How do you grip a surface that is both acidic and oily? The site in question, on an Agenet domain-containing protein from fabids, sets glutamate-rich loops beside a group of aromatic rings. Carboxylates are costly to strip of water unless they find polar partners, while the rings offer faces to pack against, and a binder has to accommodate both.

The target sequence: MRFLKNQKVEVCSKEEGFAGSFYEATILNPLYINGNEVFYKVEYKNLLEENETEPLVENVPQNEIRPLPPPLSNESGFSVNELVDVFANDGWWFGRITGKRGSYFSVYFPTTCDHIEYHVSLLRPHQDWVEQKWISYK

The starting binder, a 117-residue nanobody: QVQLQESGGGLVQPGGSLRLSCAASGSIRSINAMGWYRQAPGKQREPVAISYFLGIPRYAEPVKGRFTISRDNAQNKVYLQMNSLKPEDTAVYYCWLRKNGGPFESWGQGTQVTVSS

The two are predicted to dock like this:
């Protein structure tokens, strides 16, 4: 699958420490490499260059990119055991709701076995991009 | 820029313990990983233990079961508990961090750990 210039995407890095994370970015241009690898130059929405003033730009392999997930209605809020992404550390991190206290939700992260509370405004329903199709669990 | 300040190195007998501390200050947003590398005389710097923002810590094989890394995200600190120290652990230990995305990393000045009778 090809991504278009200016398309909003998420980077799902395979680099150690990023499992289950999704970082929003915009496609600047493709970079075709002789052989089997295709890269895209992307500009991150929430990450900065070392100077701390310009958006980070980097080349990312095609298999570490997915489209921006479609918005889902969330009028009823979130339930215990629901799969969510939490906005933390400038990106989205996959987790599961384990409890609720007012407008705050306890979220379990499989990679750390931690339960951390987050305000509902930092949550979105989790979606998977599989074989060029969105899978929703809501 | 990020500044890293280490403490806790020193001289210890074989079988002893030390606890290293490192504090990060400055431009401390978007930190994905913090940890420790070491360099013995005449050798290349090598990773010892790495703590990720979310994820299971990674340890170099020679230190597994003896060293434990921990991280205080609220204070941007990382610690290395070193137990059952051996002469082979003698090195300068460097605090290290890496930010989300890009090749941006920062290094401390190093603290000497010497394990000797």
């Amino acid at each position: 699958m090809r991504f278009l210039k200016n398309q909003k995407v998420e980077v799902c890095s395979k680099e150690e420490g990023f499992a289950g994370s999704f970082y929003e970015a915009t496609i600047l241009n493709p970079l075709y490499i002789n052989g089997n690898e295709v890269f895209y130059k992307v500009e991150y929405k929430n990450l900065l260059e070392e100077n701390e003033t310009e958006p980070l730009v980097e080349n990312v392999p095609q298999n570490e990119i997915r489209p921006l997930p479609p918005p889902l209605s969330n009028e009823s809020g979130f339930s215990v055991n629901e799969l969510v992404d939490v906005f933390a550390n400038d990106g989205w991190w996959f987790g599961r709701i384990t409890g609720k206290r007012g407008s705050y939700f306890s979220v379990y992260f499989p990679t750390t076995c931690d339960h951390i509370e987050y305000h509902v405004s930092l949550l979105r329903p989790h979606q998977d991009w599989v074989e060029q199709k969105w899978i929703s669990y809501k | 820029q990020v500044q890293l300040q280490e403490s806790g190195g020193g001289l210890v007998q074989p079988g002893g313990s030390l606890r290293l501390s490192c504090a990060a200050s400055g431009s401390i947003r978007s930190i994905n990983a913090m940890g420790w590398y070491r360099q013995a005389p005449g050798k290349q710097r090598e990773p010892v233990a790495i703590s990720y923002f979310l994820g299971i810590p990674r340890y170099a094989e020679p230190v597994k079961g003896r060293f434990t890394i921990s991280r205080d995200n609220a204070q941007n600190k990382v610690y290395l508990q070193m137990n059952s120290l051996k002469p082979e652990d003698t090195a300068v230990y460097y605090c290290w961090l890496r930010k989300n995305g890009g090749p941006f990393e920062s290094w401390g000045q190093g603290t000497q750990v010497t394990v000797s009778s």

Every structure and binding verdict here is computed rather than measured. Numbering runs sequentially along each chain, not by an antibody scheme. Each variant is built on the best design so far, the template, and compared with it.

At the start, the binder's CDR1 loop meets target Asn89 and Asp90, CDR2 reaches from target Glu16 to Trp93 and Phe109, and CDR3 lies against target Phe18, Tyr23, Leu47 and several glutamates.

Predicted affinity after Y52F, N100P and G102R stands above that of the starting design. Binder Phe52 rests on target Glu16 and Gly17 as the tyrosine did. In CDR3, Pro100 gives up the asparagine's hydrogen bonds but stays against target Phe18 and Leu47, while Arg102 keeps a backbone bond to target Glu58 and adds a salt bridge to Glu49. A stiffer loop and a complementary charge may both help. All three replacements enter the template.

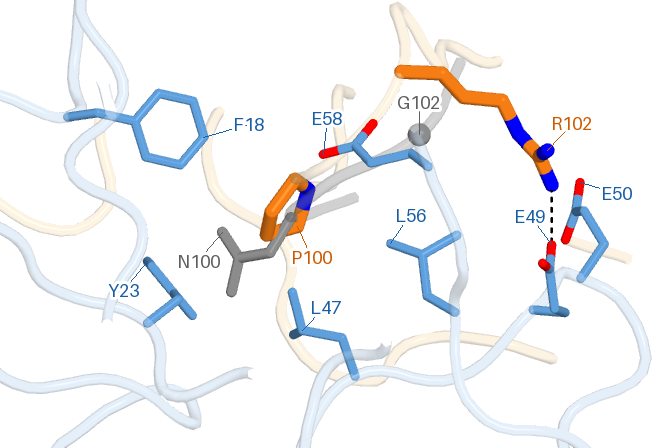
N100P and G102R near target Phe18, Leu47, Glu49 and Glu58, with old side chains gray, new ones orange and target residues blue. Only one of the repeated predictions is pictured each time, with dashes for its possible hydrogen bonds; the description keeps to bonds found in a majority of the models.

Swapping in I56D and R98S is predicted to leave a weaker binder. Asp56 in CDR2 gains a backbone hydrogen bond with target Thr111, but Ser98 in CDR3 loses the arginine's bond to the target's Glu16 backbone. Both replacements make the binder more negative, which probably suits this acidic site poorly.

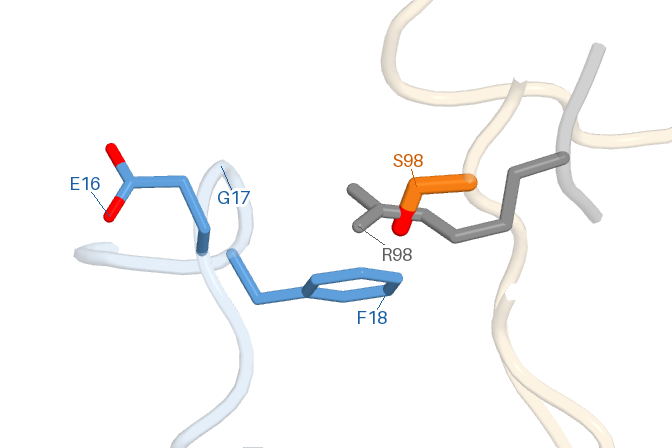
R98S beside target Glu16, Gly17 and Phe18.

Applied to the template, I31N, L54V and R102L strongly disfavor predicted binding. The old residues supply a backbone bond to target Asn89, packing on Trp93, Phe109 and Thr112, and the Glu49 salt bridge, respectively. The variant cannot be placed reliably on the target, so its contacts cannot tell us which replacement matters.

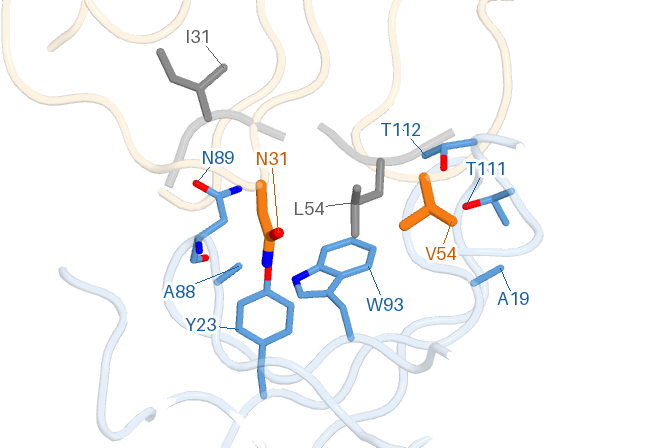
L54V and I31N laid onto the template's pose, near target Asn89, Trp93 and Thr112.

Computed affinity after I31N alone falls far below the template's, again with no dependable binding geometry. This CDR1 replacement could therefore account for the previous result. Asparagine could make the same backbone bond to target Asn89, so the isoleucine's branched, nonpolar side chain may be needed to shape the loop.

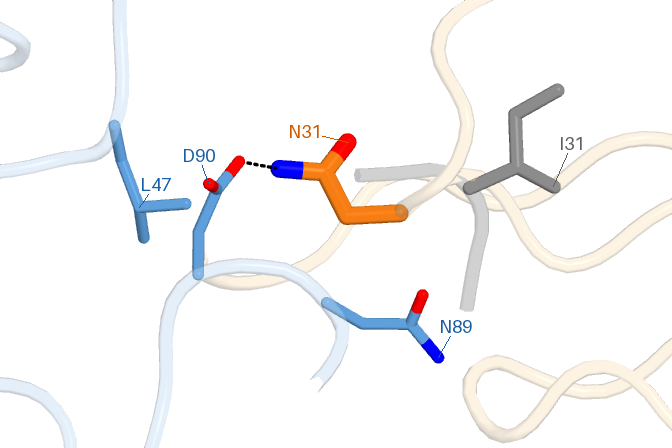
I31N near target Leu47, Asn89 and Asp90.

Introducing P100F is expected to weaken binding. The new ring keeps the proline's contacts with target Phe18 and Leu47 and reaches Tyr23 and Trp93 as well. That extra packing does not explain the loss; perhaps proline's restraint on the CDR3 backbone is worth more.

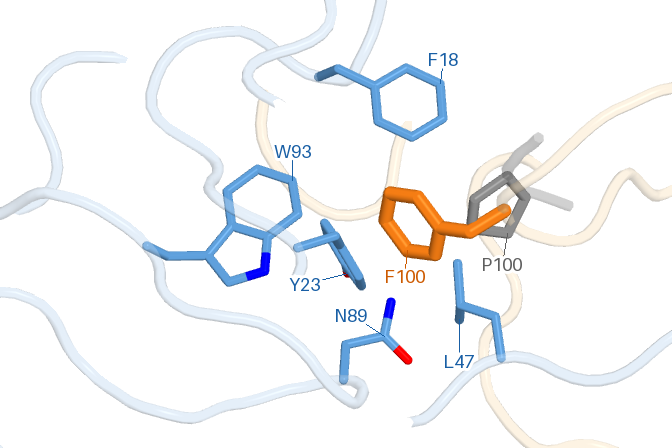
P100F among target Phe18, Tyr23, Leu47 and Trp93.

On the same template, F104R favors binding in the model. In CDR3, a phenylalanine lying against target Glu50 becomes an arginine that forms a salt bridge with target Glu15. A cation seems a more natural neighbor for these carboxylates than a nonpolar ring. Arg104 is carried forward.

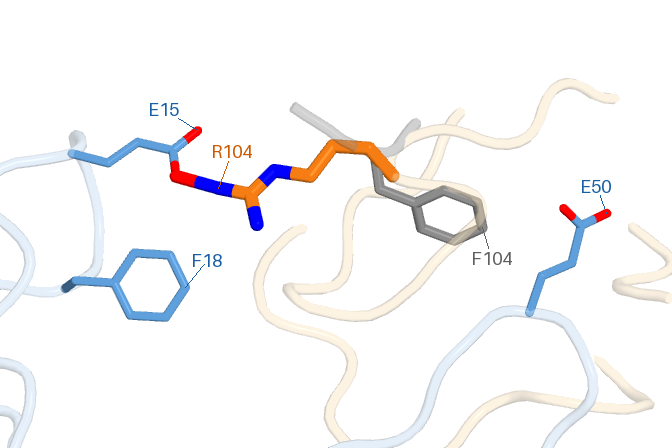
F104R with target Glu15, Phe18 and Glu50.

With S30Y and I31N, predicted affinity sits far below the template's. Binder Ser30 had been hydrogen-bonded to target Asp90, and the variant finds no convincing position on the target. Since I31N was already damaging alone, this says little about tyrosine at position 30.

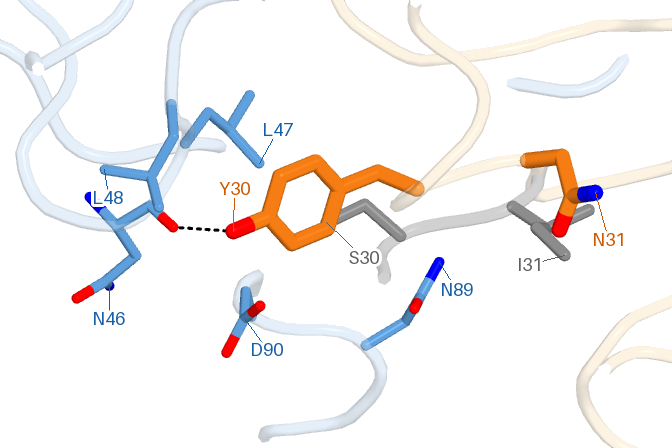
S30Y and I31N near target Asn46, Asn89 and Asp90.

Swapping in I28T and L54M yields a stronger predicted binder. Position 28 in CDR1 makes no consistent target contact before or after. Met54 in CDR2 retains the leucine's packing on target Trp93 and Phe109, though not Thr112. Elsewhere, binder Pro100 picks up target Tyr23, and binder Arg102 loses its bridge to Glu49. Flexible methionine may fit the rings better, but its effect cannot be separated from Thr28's. Both join the template.

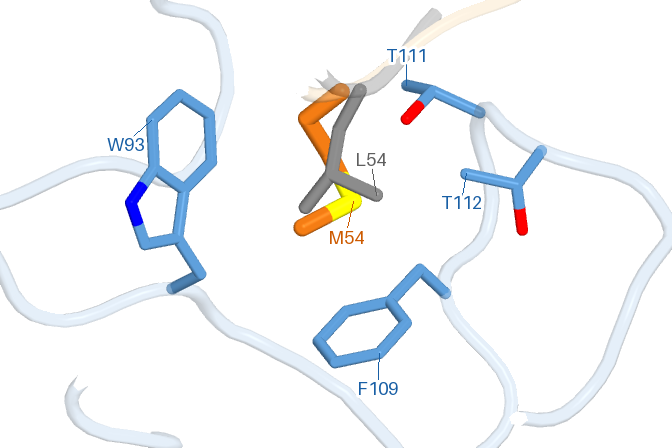
L54M against target Trp93, Phe109 and Thr112.

Together, S30N, F53Q and I56T disfavor modelled binding. Binder Asn30 adds a hydrogen bond to the target's Asn89 backbone, and Thr56 bonds to target Thr112 in place of Thr111. However, Gln53 in CDR2 keeps only target Asn89 of the phenylalanine's partners, losing Ala88 and Trp93, and binder Ile31 loses its backbone bond. The new polar contacts apparently fail to cover those costs.

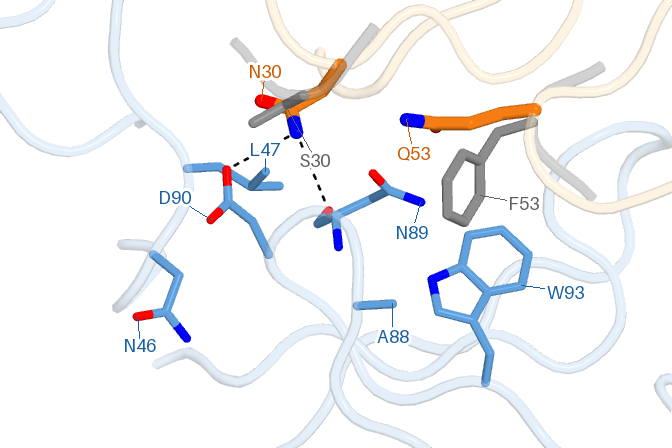
S30N and F53Q beside target Ala88, Asn89, Asp90 and Trp93.

Expected affinity after R29K, N32L and F53Q lies far below that of the template. In CDR1, Lys29 makes a salt bridge to target Asp90, where the arginine was only packing, and Leu32 trades a hydrogen bond to target Gly17 for contact with Trp93. Binder Gln53 only grazes the target, and the whole nanobody shifts. Losing the ring at 53 is a plausible cause, though the replacements are entangled here.

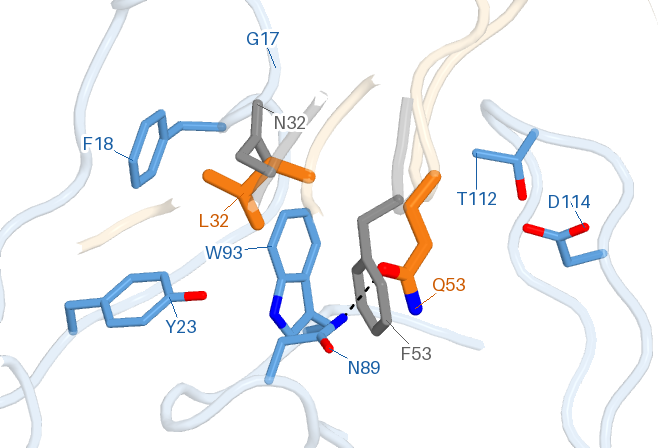
N32L and F53Q near target Gly17, Phe18, Asn89 and Trp93.

Bringing in K99T and P100R leaves the nanobody a weaker binder by prediction. Arg100 keeps the proline's packing and adds a hydrogen bond to target Tyr44 and a salt bridge to Glu58. Meanwhile Thr99 forfeits the lysine's bridge to target Glu50, and binder Arg102 loses its backbone bond to Glu58. Those losses, or a looser loop without proline, may outweigh the gains.

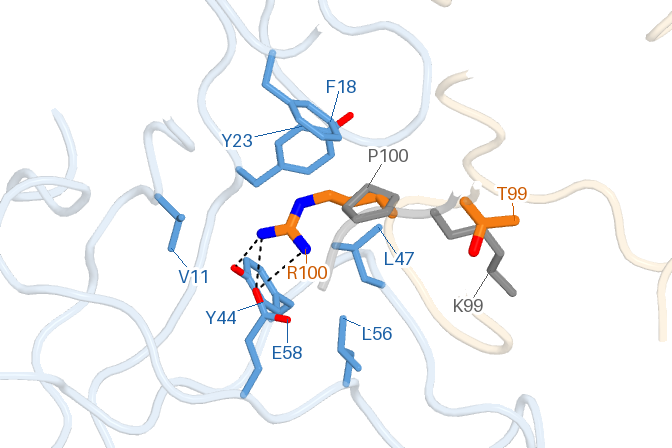
P100R and K99T with target Phe18, Tyr23, Tyr44 and Glu58.

Applied alone, F53Q strongly disfavors computed binding. The phenylalanine's snug fit against target Ala88, Asn89 and Trp93 gives way to glancing contact with Asn89 and Asp114. Neighboring CDR2 residues gain backbone hydrogen bonds, but a flexible amide appears a poor substitute for a flat nonpolar face beside tryptophan.

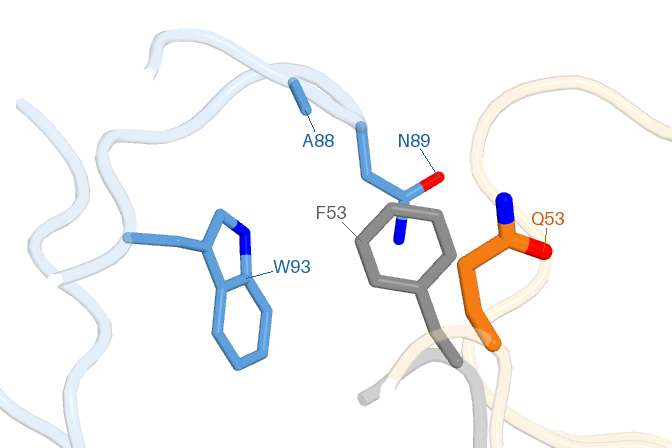
F53Q beside target Ala88, Asn89 and Trp93.

Modelled affinity after G101R stands below the template's. The CDR3 glycine hardly meets the target, whereas arginine packs against target Val11, Tyr44 and Leu47 and pairs with Glu58 and Glu64. Across the site, binder Asn32, Phe52 and Arg98 lose contacts with target Gly17 or Glu16. Making room for the long side chain may disturb that existing grip.

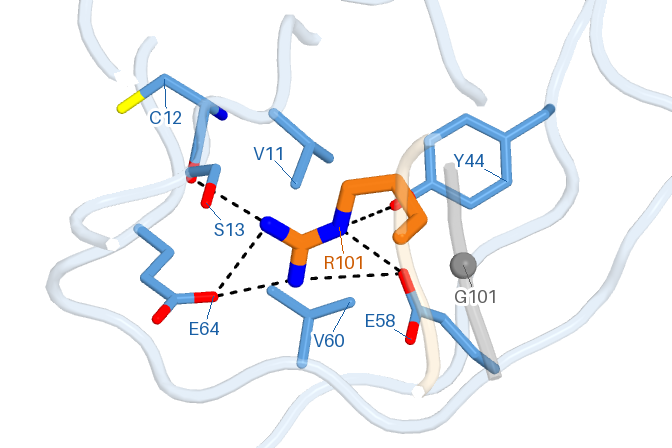
G101R among target Val11, Tyr44, Glu58 and Glu64.

Swapping in F53R is predicted to give a much weaker binder. Arginine still touches target Asn89 but lets go of Ala88 and Trp93, as glutamine did. However acidic the wider site, this spot seems to call for nonpolar packing.

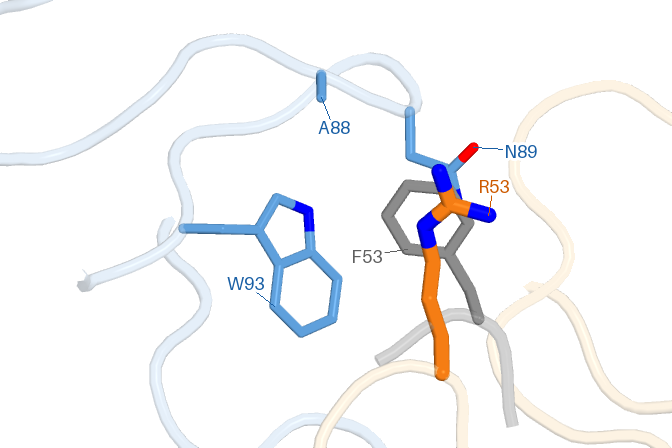
F53R next to target Ala88, Asn89 and Trp93.

Applied to the template, G55A favors predicted binding. Like the glycine, this CDR2 alanine only brushes target Thr111 and Thr112, now with Gly17 too. Its neighbor Met54 gains a backbone hydrogen bond to target Thr111, while binder Asn32 loses its bond to Gly17. The methyl group may work indirectly by steadying the loop. Ala55 is kept.

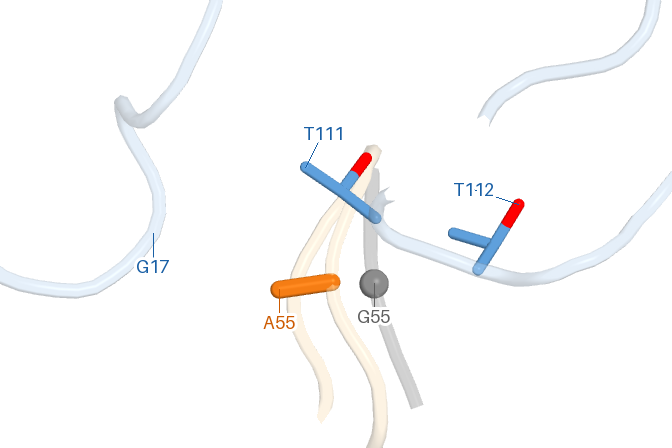
G55A near target Gly17, Thr111 and Thr112.

Computed affinity after P100F, tried on this updated template, drops far below it. The ring again adds target Trp93 to the proline's partners, but binder Arg98 loses its packing on target Phe18, and binder Arg104 its bond to the Leu48 backbone. Extra bulk or lost rigidity may unsettle the rest of CDR3.

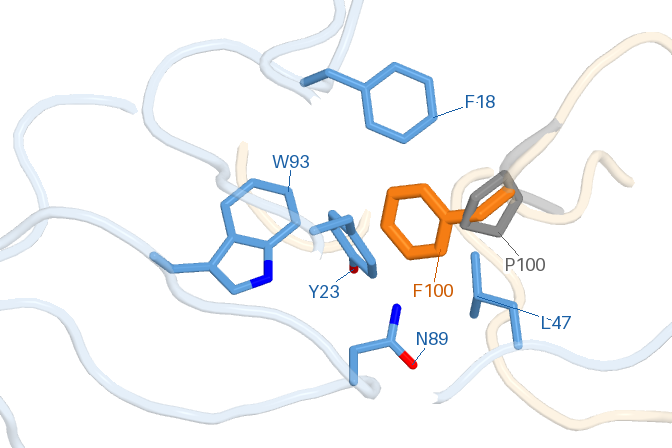
P100F with target Phe18, Tyr23, Leu47 and Trp93.

The best design overall is thus the G55A variant, which also carries I28T, Y52F, L54M, N100P, G102R and F104R. It is predicted to bind far better than the start, with a confidently modelled interface.

Its sequence: QVQLQESGGGLVQPGGSLRLSCAASGSTRSINAMGWYRQAPGKQREPVAISFFMAIPRYAEPVKGRFTISRDNAQNKVYLQMNSLKPEDTAVYYCWLRKPGRPRESWGQGTQVTVSS

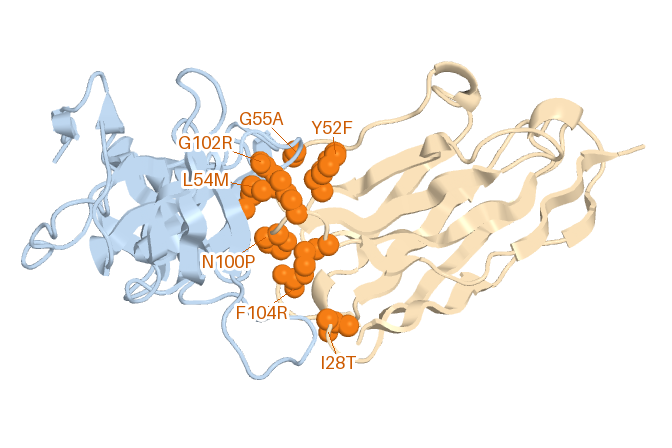
The final complex, with the target pale blue, the binder pale orange and side chains that differ from the start as orange spheres.

For this target, the predictions favor nonpolar packing flanked by positive charge. In CDR2, that means an aromatic ring at 53 against target Ala88 and Trp93, a hydrophobic side chain such as methionine at 54 against Trp93 and Phe109, and alanine at 55. In CDR3, they favor compact proline at 100 on target Phe18, Tyr23 and Leu47. CDR1 contributes Ile31, with its backbone bond to target Asn89, while Arg29 and Ser30 engage target Asp90. Around these, binder arginines 58, 98, 102 and 104 pair in the final model with target Glu16, Glu15, Glu64 and Glu50, respectively.

The predictions argue against asparagine at binder position 31, polar or charged residues at 53, bulky ones at 100 or 101, and probably a shift toward negative charge. They favor adding cations where these can reach a glutamate while leaving the rest of the interface in place.